Mutating an antibody Fv against tubulin-specific chaperone A

The target is tubulin-specific chaperone A from Saccharomycetales: MPPSTLEIKVNAIKRLTKERGIYAQEVKDQQAQVQALKDQDADVYEIKKQEEVLEEGQRMIPELEDKIATHRQALKEYLETYSGDEDVTEAKELVA

The starting Fv, with its heavy chain (HC) and light chain (LC) each numbered sequentially, is: VH: QVQLQQSGADLVRPGASVKLSCTASGFDLFKQSNHWVKQRPEQGLEWIGRIIPVFGRTKYAPKFQDKATLTADTSSNTAYLQLSSLTSEDTAVYYCGREDDSISWGQGTTLTVSS VL: DIVMTQSQKLMSTSVGDRVSITCKASQIVDDYLAWYQQKPGQSPKPLIYLASTRYTGVPDRFTGSGSGTDFTLTINNVQSDDLADYFCLQVGVSFLTFGAGTKLELK

Computed backbone of the complex, before any changes:
Amino acid sequence: MPPSTLEIKVNAIKRLTKERGIYAQEVKDQQAQVQALKDQDADVYEIKKQEEVLEEGQRMIPELEDKIATHRQALKEYLETYSGDEDVTEAKELVA
Amino acid sequence: QVQLQQSGADLVRPGASVKLSCTASGFDLFKQSNHWVKQRPEQGLEWIGRIIPVFGRTKYAPKFQDKATLTADTSSNTAYLQLSSLTSEDTAVYYCGREDDSISWGQGTTLTVSS
Amino acid sequence: DIVMTQSQKLMSTSVGDRVSITCKASQIVDDYLAWYQQKPGQSPKPLIYLASTRYTGVPDRFTGSGSGTDFTLTINNVQSDDLADYFCLQVGVSFLTFGAGTKLELK
């Protein structure tokens, strides 16, 4: 049996939230790497390259946050008209 | 559809290096974690490491830190696993996997290291 | 490190039986637990993700349950085609950890 619409919406939010956490940690690690290179007086072109990587990673965070917000809103609207018999406790917690 | 196509079986000599490939179709490798695992008969699956291509950043299991190198080429949508200083212990099937809802795996590459 | 323990290495069963395969995580992984089926010469095939959600095409007789640290894959009405290795995989962090697997064989 394929997953229900409720399961799909809940699972999407959970996956995106995990992904945001992983990428947030990668941004922190990249910030530390850039700082370590500066502290070591590393080659200026290598520092610039790693700063560009950091900026790209930083842009991904608000993109993920926007996706999460969009999915939360869709789940919230879906719950307003939900008439099934599935347990909605977790779904309600996600949109609280 | 979404697919990972791995390079074909390889037979190499001890001491050599090998570079295994994993080409993505139906999705963009750039913003997804790409994982590699090793499977030997009777020893289960071992995680080698992963790369997040947008960052160029890798993480390796400790036992593979000095054995494996993960890279990605976004222009060819291909991830690579390079194994160095090959020994008979490196004889295994190697899988690449895309991180999605869980992990979707390629078909595997059999590596045989034999003198 | 997160260790995934499958306490049963081998389970013998008969067609039509119900079997339960367990997986225990050494730390909380919430619902980020997957189950895979593998037959000889084949790559692992996904069965369950997020602890209880079946992948498309997986028969209803496969159910996943549990959360946190204790997880179960239940196979109802076992078919001969279900004779395979089954392993769990945690995906809650940026590294992967596999259970050692449980082989399901016919009595």
């Amino acid at each position: 049996m394929p997953p229900s619409t409720l399961e799909i919406k809940v699972n999407a939010i959970k996956r995106l939230t995990k992904e945001r956490g992983i990428y947030a940690q990668e941004v922190k690690d990249q910030q530390a790497q850039v700082q370590a290179l500066k502290d070591q007086d590393a080659d200026v072109y290598e520092i610039k390259k790693q700063e560009e990587v950091l900026e790209e990673g930083q842009r991904m965070i608000p993109e993920l946050e926007d996706k999460i917000a969009t999915h939360r809103q869709a789940l919230k609207e879906y719950l307003e008209t939900y008439s099934g018999d599935e347990d909605v406790t977790e779904a309600k917690e996600l949109v609280a | 559809q979404v697919q990972l196509q791995q390079s074909g079986a390889d037979l190499v000599r001890p001491g050599a290096s090998v570079k295994l490939s994993c080409t993505a179709s139906g999705f963009d490798l750039f913003k997804q974690s790409n994982h590699w695992v090793k499977q030997r008969p009777e020893q289960g699956l071992e995680w080698i490491g992963r790369i997040i291509p947008v960052f160029g950043r890798t993480k390796y299991a400790p036992k593979f830190q000095d054995k494996a190198t993960l890279t990605a080429d976004t222009s060819s949508n291909t991830a690579y696993l390079q194994l160095s200083s090959l020994t008979s212990e490196d004889t295994a099937v190697y899988y690449c996997g895309r991180e999605d809802d869980s992990i979707s795996w390629g078909q595997g590459t059999t590596l045989t290291v034999s003198s | 490190d997160i260790v995934m323990t499958q306490s049963q290495k081998l389970m013998s069963t008969s067609v039509g039986d119900r079997v339960s395969i367990t997986c225990k995580a050494s730390q909380i992984v919430d619902d980020y637990l997957a189950w895979y089926q593998q037959k000889p010469g084949q790559s692992p095939k996904p069965l369950i993700y997020l602890a209880s959600t079946r992948y498309t095409g997986v028969p209803d007789r496969f159910t996943g349950s549990g959360s946190g640290t204790d997880f179960t894959l239940t196979i109802n009405n076992v078919q001969s085609d279900d004779l395979a290795d089954y392993f769990c995989l945690q995906v809650g962090v940026s590294f992967l950890t596999f259970g050692a697997g449980t082989k399901l064989e016919l009595k």

Every structure and binding outcome here is a computer prediction, and none has been measured.

The first mutant combines HC S33->D, HC R50->F and LC D31->I, and it is predicted to bind more weakly than the starting design. Originally, HC S33 in CDR-H1 grazes target Y23, HC R50 in CDR-H2 forms a salt bridge with target E26, and LC D31 in CDR-L1 forms one with target K14, despite lying near the like charge of target E90. The mutant cannot be placed reliably, so its contacts are unknown. Trading charged partners for hydrophobic ones plausibly hurts, but the three effects cannot be separated. The starting design remains the running best.

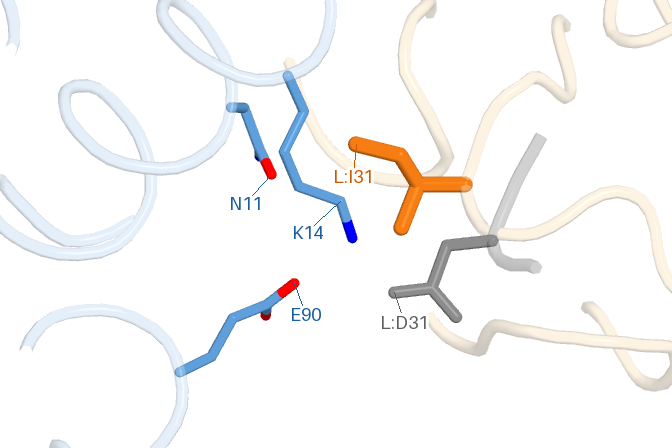
LC D31->I is shown near target N11, K14 and E90, with the old side chain gray, the new one orange and target residues blue. Here and below, any dashes link polar atoms that lie close in one sampled model; the description keeps to bonds found in a majority of the models.

With HC K31->R, predicted affinity is essentially unchanged. This CDR-H1 lysine rests against target M60, pairs with target E63 and makes a backbone hydrogen bond to target Y23. Arginine keeps all of this and also reaches target E56, while the hydrogen bond from framework residue LC D60 to the backbone of target M1 disappears. Either long, positive side chain seems to suit this acidic patch, and the running best keeps its lysine.

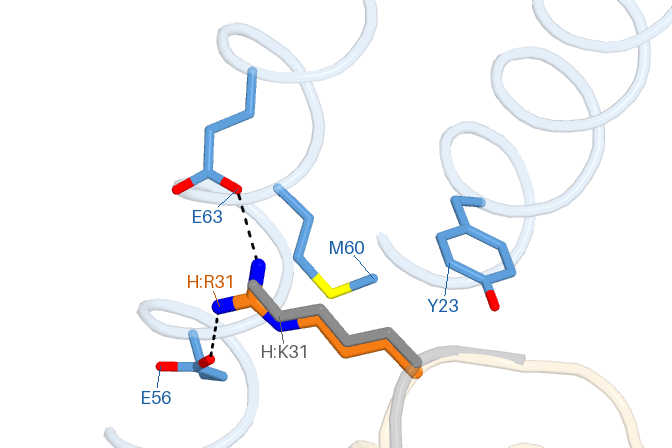
HC K31->R is shown with target Y23, E56, M60 and E63.

Together, HC R50->N, HC I52->A and HC D101->S are predicted to destabilize the complex. In the running best, HC R50 pairs with target E26, HC I52 in CDR-H2 lies against target Y23 and E26, and HC D101 in CDR-H3 pairs with target R15. No dependable structure emerges for the mutant. The replacements are all smaller and uncharged, so they probably sacrifice both shape fit and electrostatic attraction. None is kept.

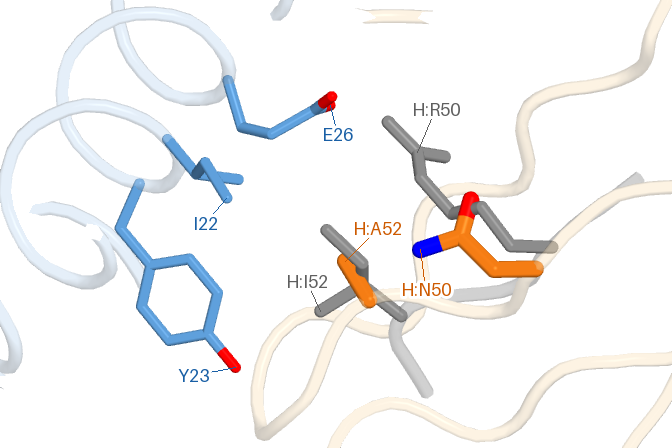
HC I52->A and HC R50->N, overlaid on the earlier design's pose, are shown with target I22, Y23 and E26.

HC R57->Y on its own is predicted to bind worse. This CDR-H2 arginine forms a salt bridge with target E26, touches target D29 and hydrogen bonds to target Q30. The mutant's position on the target is uncertain, but a single mutation at least locates the cause. A rigid, neutral ring is likely a poor substitute for a flexible positive side chain on this acidic stretch of helix, and the arginine stays.

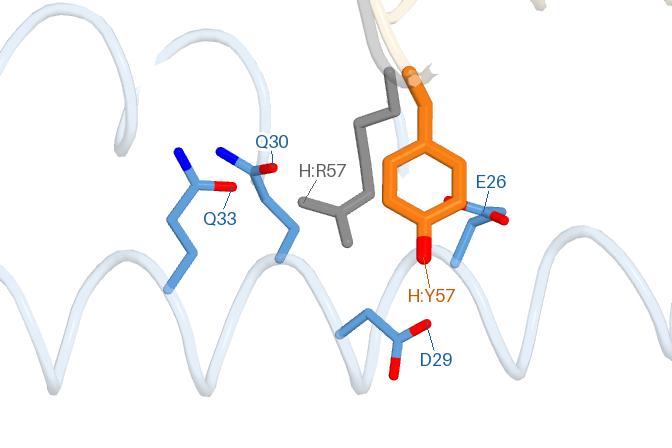
HC R57->Y, overlaid on the earlier design's pose, is shown with target E26, D29, Q30 and Q33.

When HC R50->N is paired with LC S94->L, predicted affinity falls. Asparagine cannot reproduce the salt bridge to target E26, and leucine adds bulk in CDR-L3 where serine only brushes target I22. Without a trustworthy model of the complex, either mutation could be responsible. The running best is unchanged.

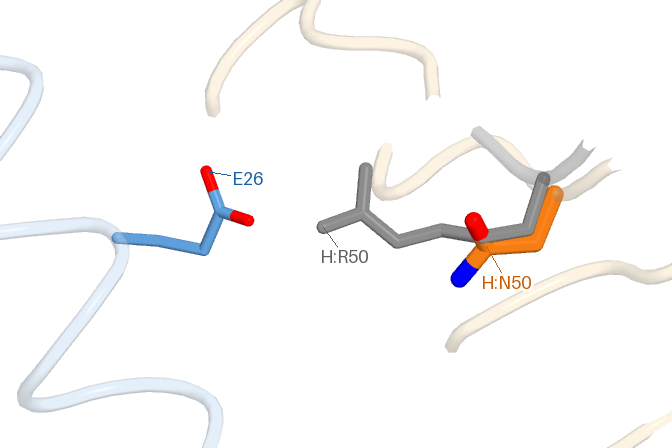
HC R50->N is shown beside target E26.

The mutant carrying HC R50->S and LC G92->R is predicted to bind about as well as the running best. Serine makes no lasting contact with the target, but HC K59 now forms a salt bridge with target E26. In CDR-L3, the new arginine only skims target K18, as the glycine does. HC R50 is therefore dispensable in this setting, perhaps because a neighbor takes over its job. With no gain, neither mutation is adopted.

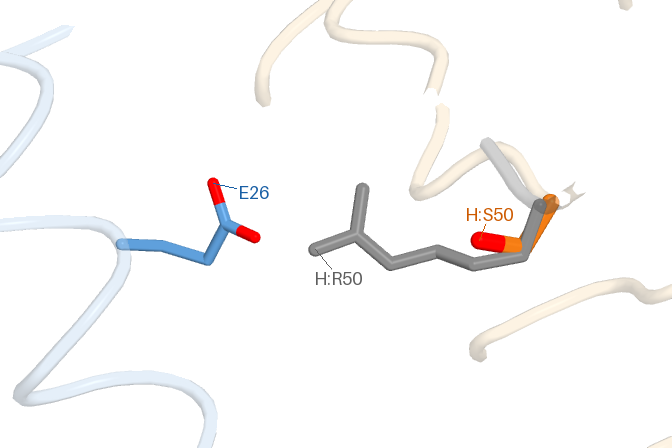
HC R50->S is shown beside target E26.

HC F55->Y with LC G92->P is predicted to bind much more weakly. HC F55 in CDR-H2 nestles against target E26, V27 and G57, whereas LC G92 has only marginal contact with target K18. The mutant has no well-defined binding position. Tyrosine could force a hydroxyl into a snug site, or proline could distort CDR-L3, but both explanations are conjecture. Both mutations are dropped.

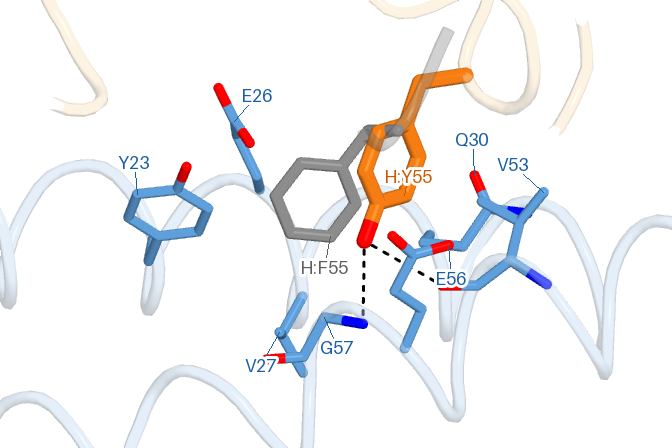
HC F55->Y is shown among target Y23, E26, V27, Q30, V53, E56 and G57.

HC S33->L with LC Y32->W is predicted to bind more tightly. Where serine only grazes target Y23, leucine settles against target I22. In CDR-L1, tyrosine hydrogen bonds to the backbone of target K14 and leans on target K18; tryptophan gives up the hydrogen bond and lies against both lysines. Lysine has a long hydrocarbon stem that can support a broad aromatic ring, so better nonpolar packing at either site may explain the gain. This mutant becomes the running best.

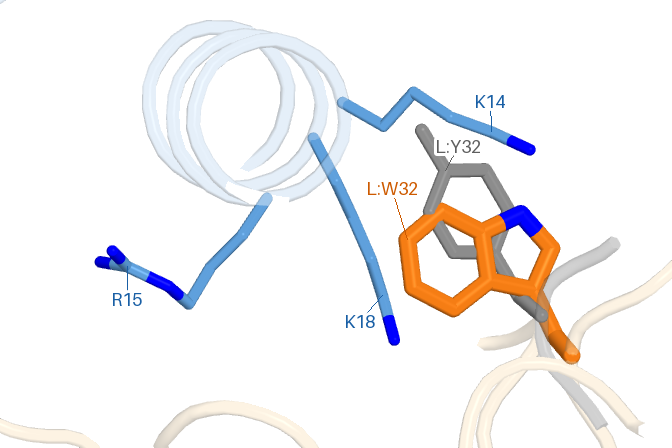
LC Y32->W is shown with target K14, R15 and K18.

Adding HC Q32->K and HC D100->E leaves predicted affinity about level. In CDR-H1, a glancing contact between glutamine and target Y23 gives way to a salt bridge between lysine and target E19. In CDR-H3, glutamate stays at the fringe of target R15, just like aspartate. A new ion pair may do little more than repay the cost of shedding water, and these mutations are not carried forward.

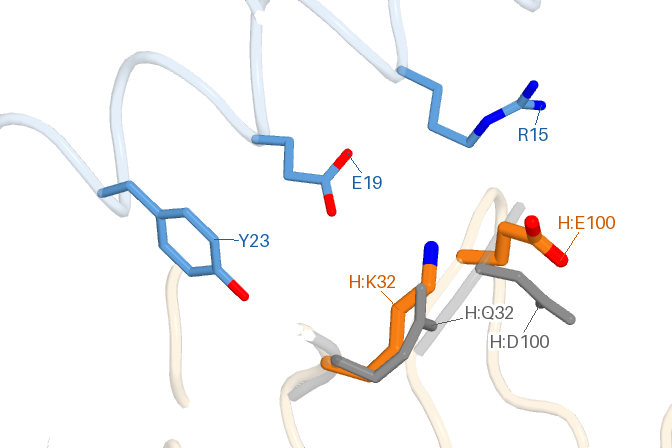
HC Q32->K and HC D100->E are shown with target R15, E19 and Y23.

HC R50->K and LC Y49->H together are predicted to destabilize the complex severely. The original residues pair with target E26 and, from the LC framework, cover target N11. Lysine keeps the charge with different reach and geometry, while histidine offers a smaller ring. The mutant cannot be positioned with any certainty, and the old contacts do not explain so large a loss from such conservative mutations. The running best stands.

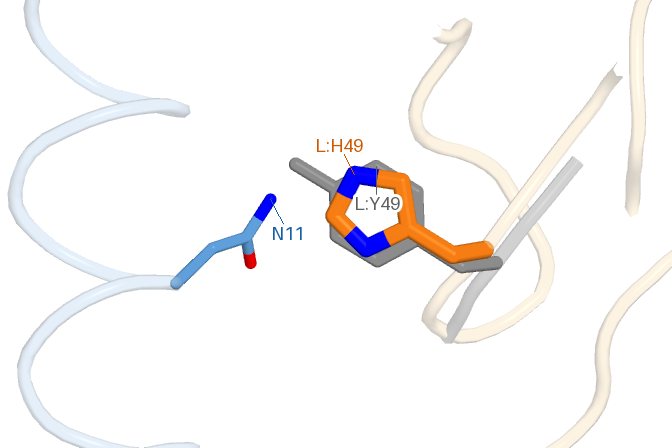
LC Y49->H is shown beside target N11.

With HC V54->L and HC F55->L in CDR-H2, predicted affinity rises. HC L54 meets the same target residues as the valine, namely Y23, E56 and M60. HC L55 retains target Y23 but loses the phenylalanine's contacts with target E26, V27, V53 and G57. Nearby, HC R57 now touches target Q30 without hydrogen bonding to it. The contacts do not account for the improvement, though the two leucines may fit the surface more comfortably as a pair. Both enter the running best.

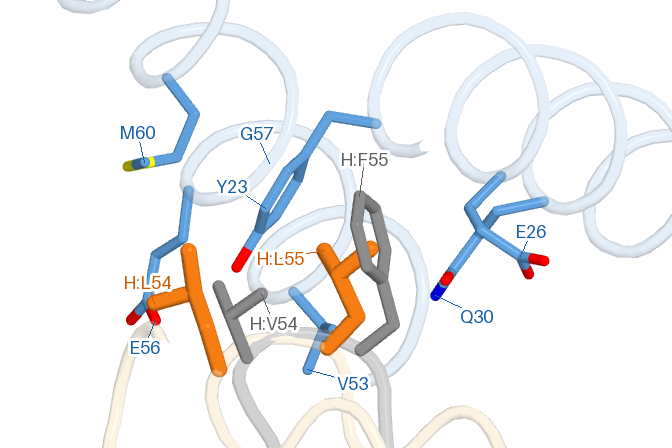
HC V54->L and HC F55->L are shown with target Y23, E26, Q30, V53, E56, G57 and M60.

The single mutation HC D28->T is predicted to stabilize the complex. Neither side chain at this CDR-H1 position consistently touches the target, so the effect appears indirect. HC L55 gains contact with target E56 and G57, HC R57 regains its hydrogen bond to target Q30, and HC L54 moves off target Y23. Removing a negative charge from a loop that faces acidic residues may help, as may a small shift in loop shape. The threonine joins the running best.

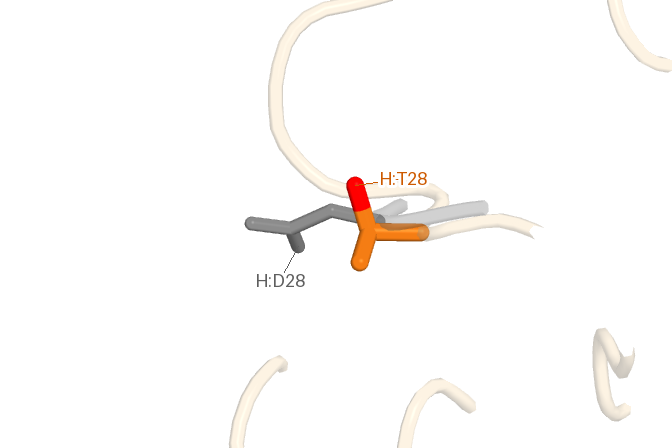
HC D28->T is shown with no target residue close enough to draw.

Introduced into this newer background, HC R57->Y is predicted to bind far worse. Here the arginine forms a salt bridge with target E26 and hydrogen bonds to target Q30 and Q33. Tyrosine lies against target E26, Q30 and V53 but makes none of those polar bonds. Elsewhere, LC T53 loses target P3 and N11, and HC K31 comes near the like charge of target K67. Packing alone seems unable to replace this arginine's polar network, so the running best retains it.

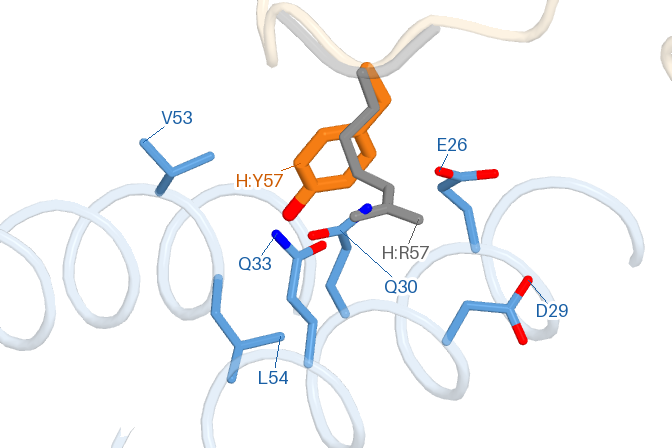
HC R57->Y is shown with target E26, D29, Q30, Q33, V53 and L54.

Predicted affinity falls steeply with HC R50->K, HC L55->I and LC T53->K. In the running best, HC R50 pairs with target E26, HC L55 fits against target Y23, V53, E56 and G57, and LC T53 in CDR-L2 touches target P3 and hydrogen bonds to target N11. The mutant's arrangement is unresolved. Isoleucine branches closer to the backbone than leucine, and the LC lysine adds length and positive charge near a basic part of the target, so several causes are possible. All three are discarded.

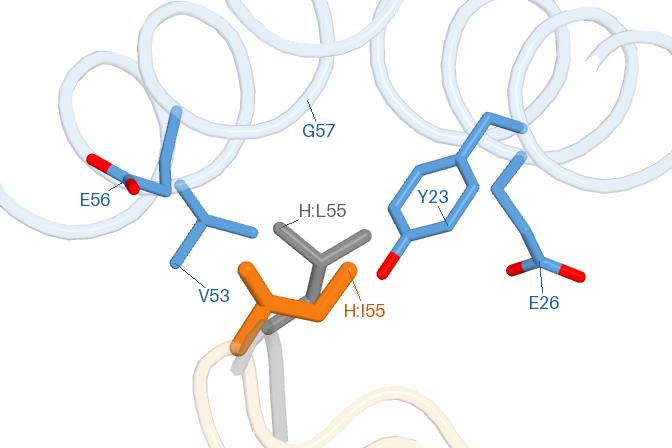
HC L55->I, overlaid on the earlier design's pose, is shown with target Y23, E26, V53, E56 and G57.

The combination of HC F30->K, LC V91->D and LC V93->Q is predicted to bind better. In CDR-H1, a phenylalanine with no regular target contact becomes a lysine that pairs with target E56. In CDR-L3, aspartate preserves the valine's backbone hydrogen bond to target K18, and glutamine lightly touches target I22 as well as K18. HC L54 returns to target Y23, while HC L55 leaves target E56 and G57. Better charge matching on both chains is a plausible reason, though no single mutation can be credited. This mutant becomes the running best.

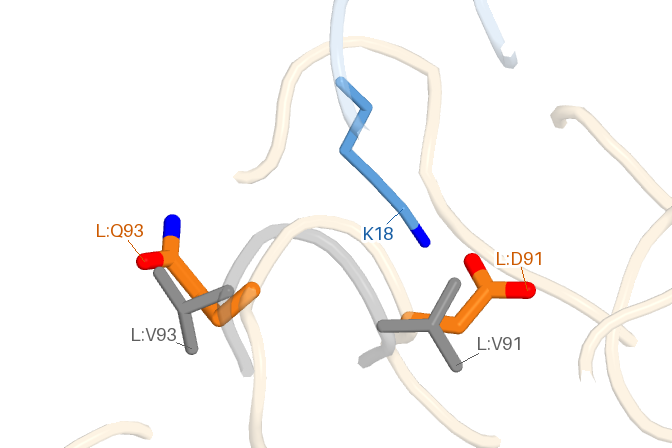
LC V91->D and LC V93->Q are shown beside target K18.

The best design overall thus carries HC D28->T, F30->K, S33->L, V54->L and F55->L, along with LC Y32->W, V91->D and V93->Q. Its interface is modelled with confidence, and it is predicted to bind far more tightly than the starting design.

Its sequence is: VH: QVQLQQSGADLVRPGASVKLSCTASGFTLKKQLNHWVKQRPEQGLEWIGRIIPLLGRTKYAPKFQDKATLTADTSSNTAYLQLSSLTSEDTAVYYCGREDDSISWGQGTTLTVSS VL: DIVMTQSQKLMSTSVGDRVSITCKASQIVDDWLAWYQQKPGQSPKPLIYLASTRYTGVPDRFTGSGSGTDFTLTINNVQSDDLADYFCLQDGQSFLTFGAGTKLELK

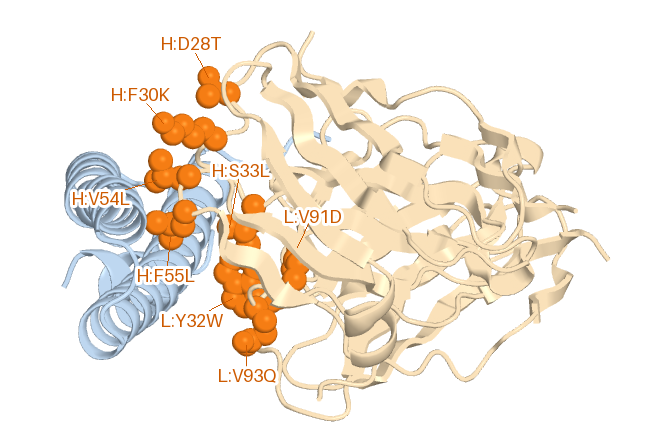
The whole final complex is shown with the target pale blue, the binder pale orange and the side chains that differ from the start as orange spheres.

For this target, the predictions favor a binder that matches two oppositely charged regions and covers the nonpolar surface between them. The acidic residues call for long, positive side chains: HC K30 for target E56, lysine or arginine at HC 31 for target E63, and HC R57 for target E26, D29 and Q33. HC R50 also serves target E26, although serine is tolerated in a mutant where HC K59 steps in. Basic target K14, R15 and K18 are met by acidic LC D31 and HC E99, the broad ring of LC W32, and backbone hydrogen bonds from LC D91, HC D100 and HC D101. Aliphatic HC L33, I52, L54 and L55 suit the surface around target I22, Y23, V53 and M60, while LC Y49, L50 and T53 hold target N11.

The predictions argue most directly against tyrosine at HC 57 and for threonine over aspartate at HC 28. They also discourage removing several charged contacts at once. Lysine, asparagine or phenylalanine at HC 50, tyrosine or isoleucine at HC 55, and proline at LC 92 deserve caution, though each appears only alongside other mutations. An extra salt bridge does not by itself guarantee a gain in predicted affinity.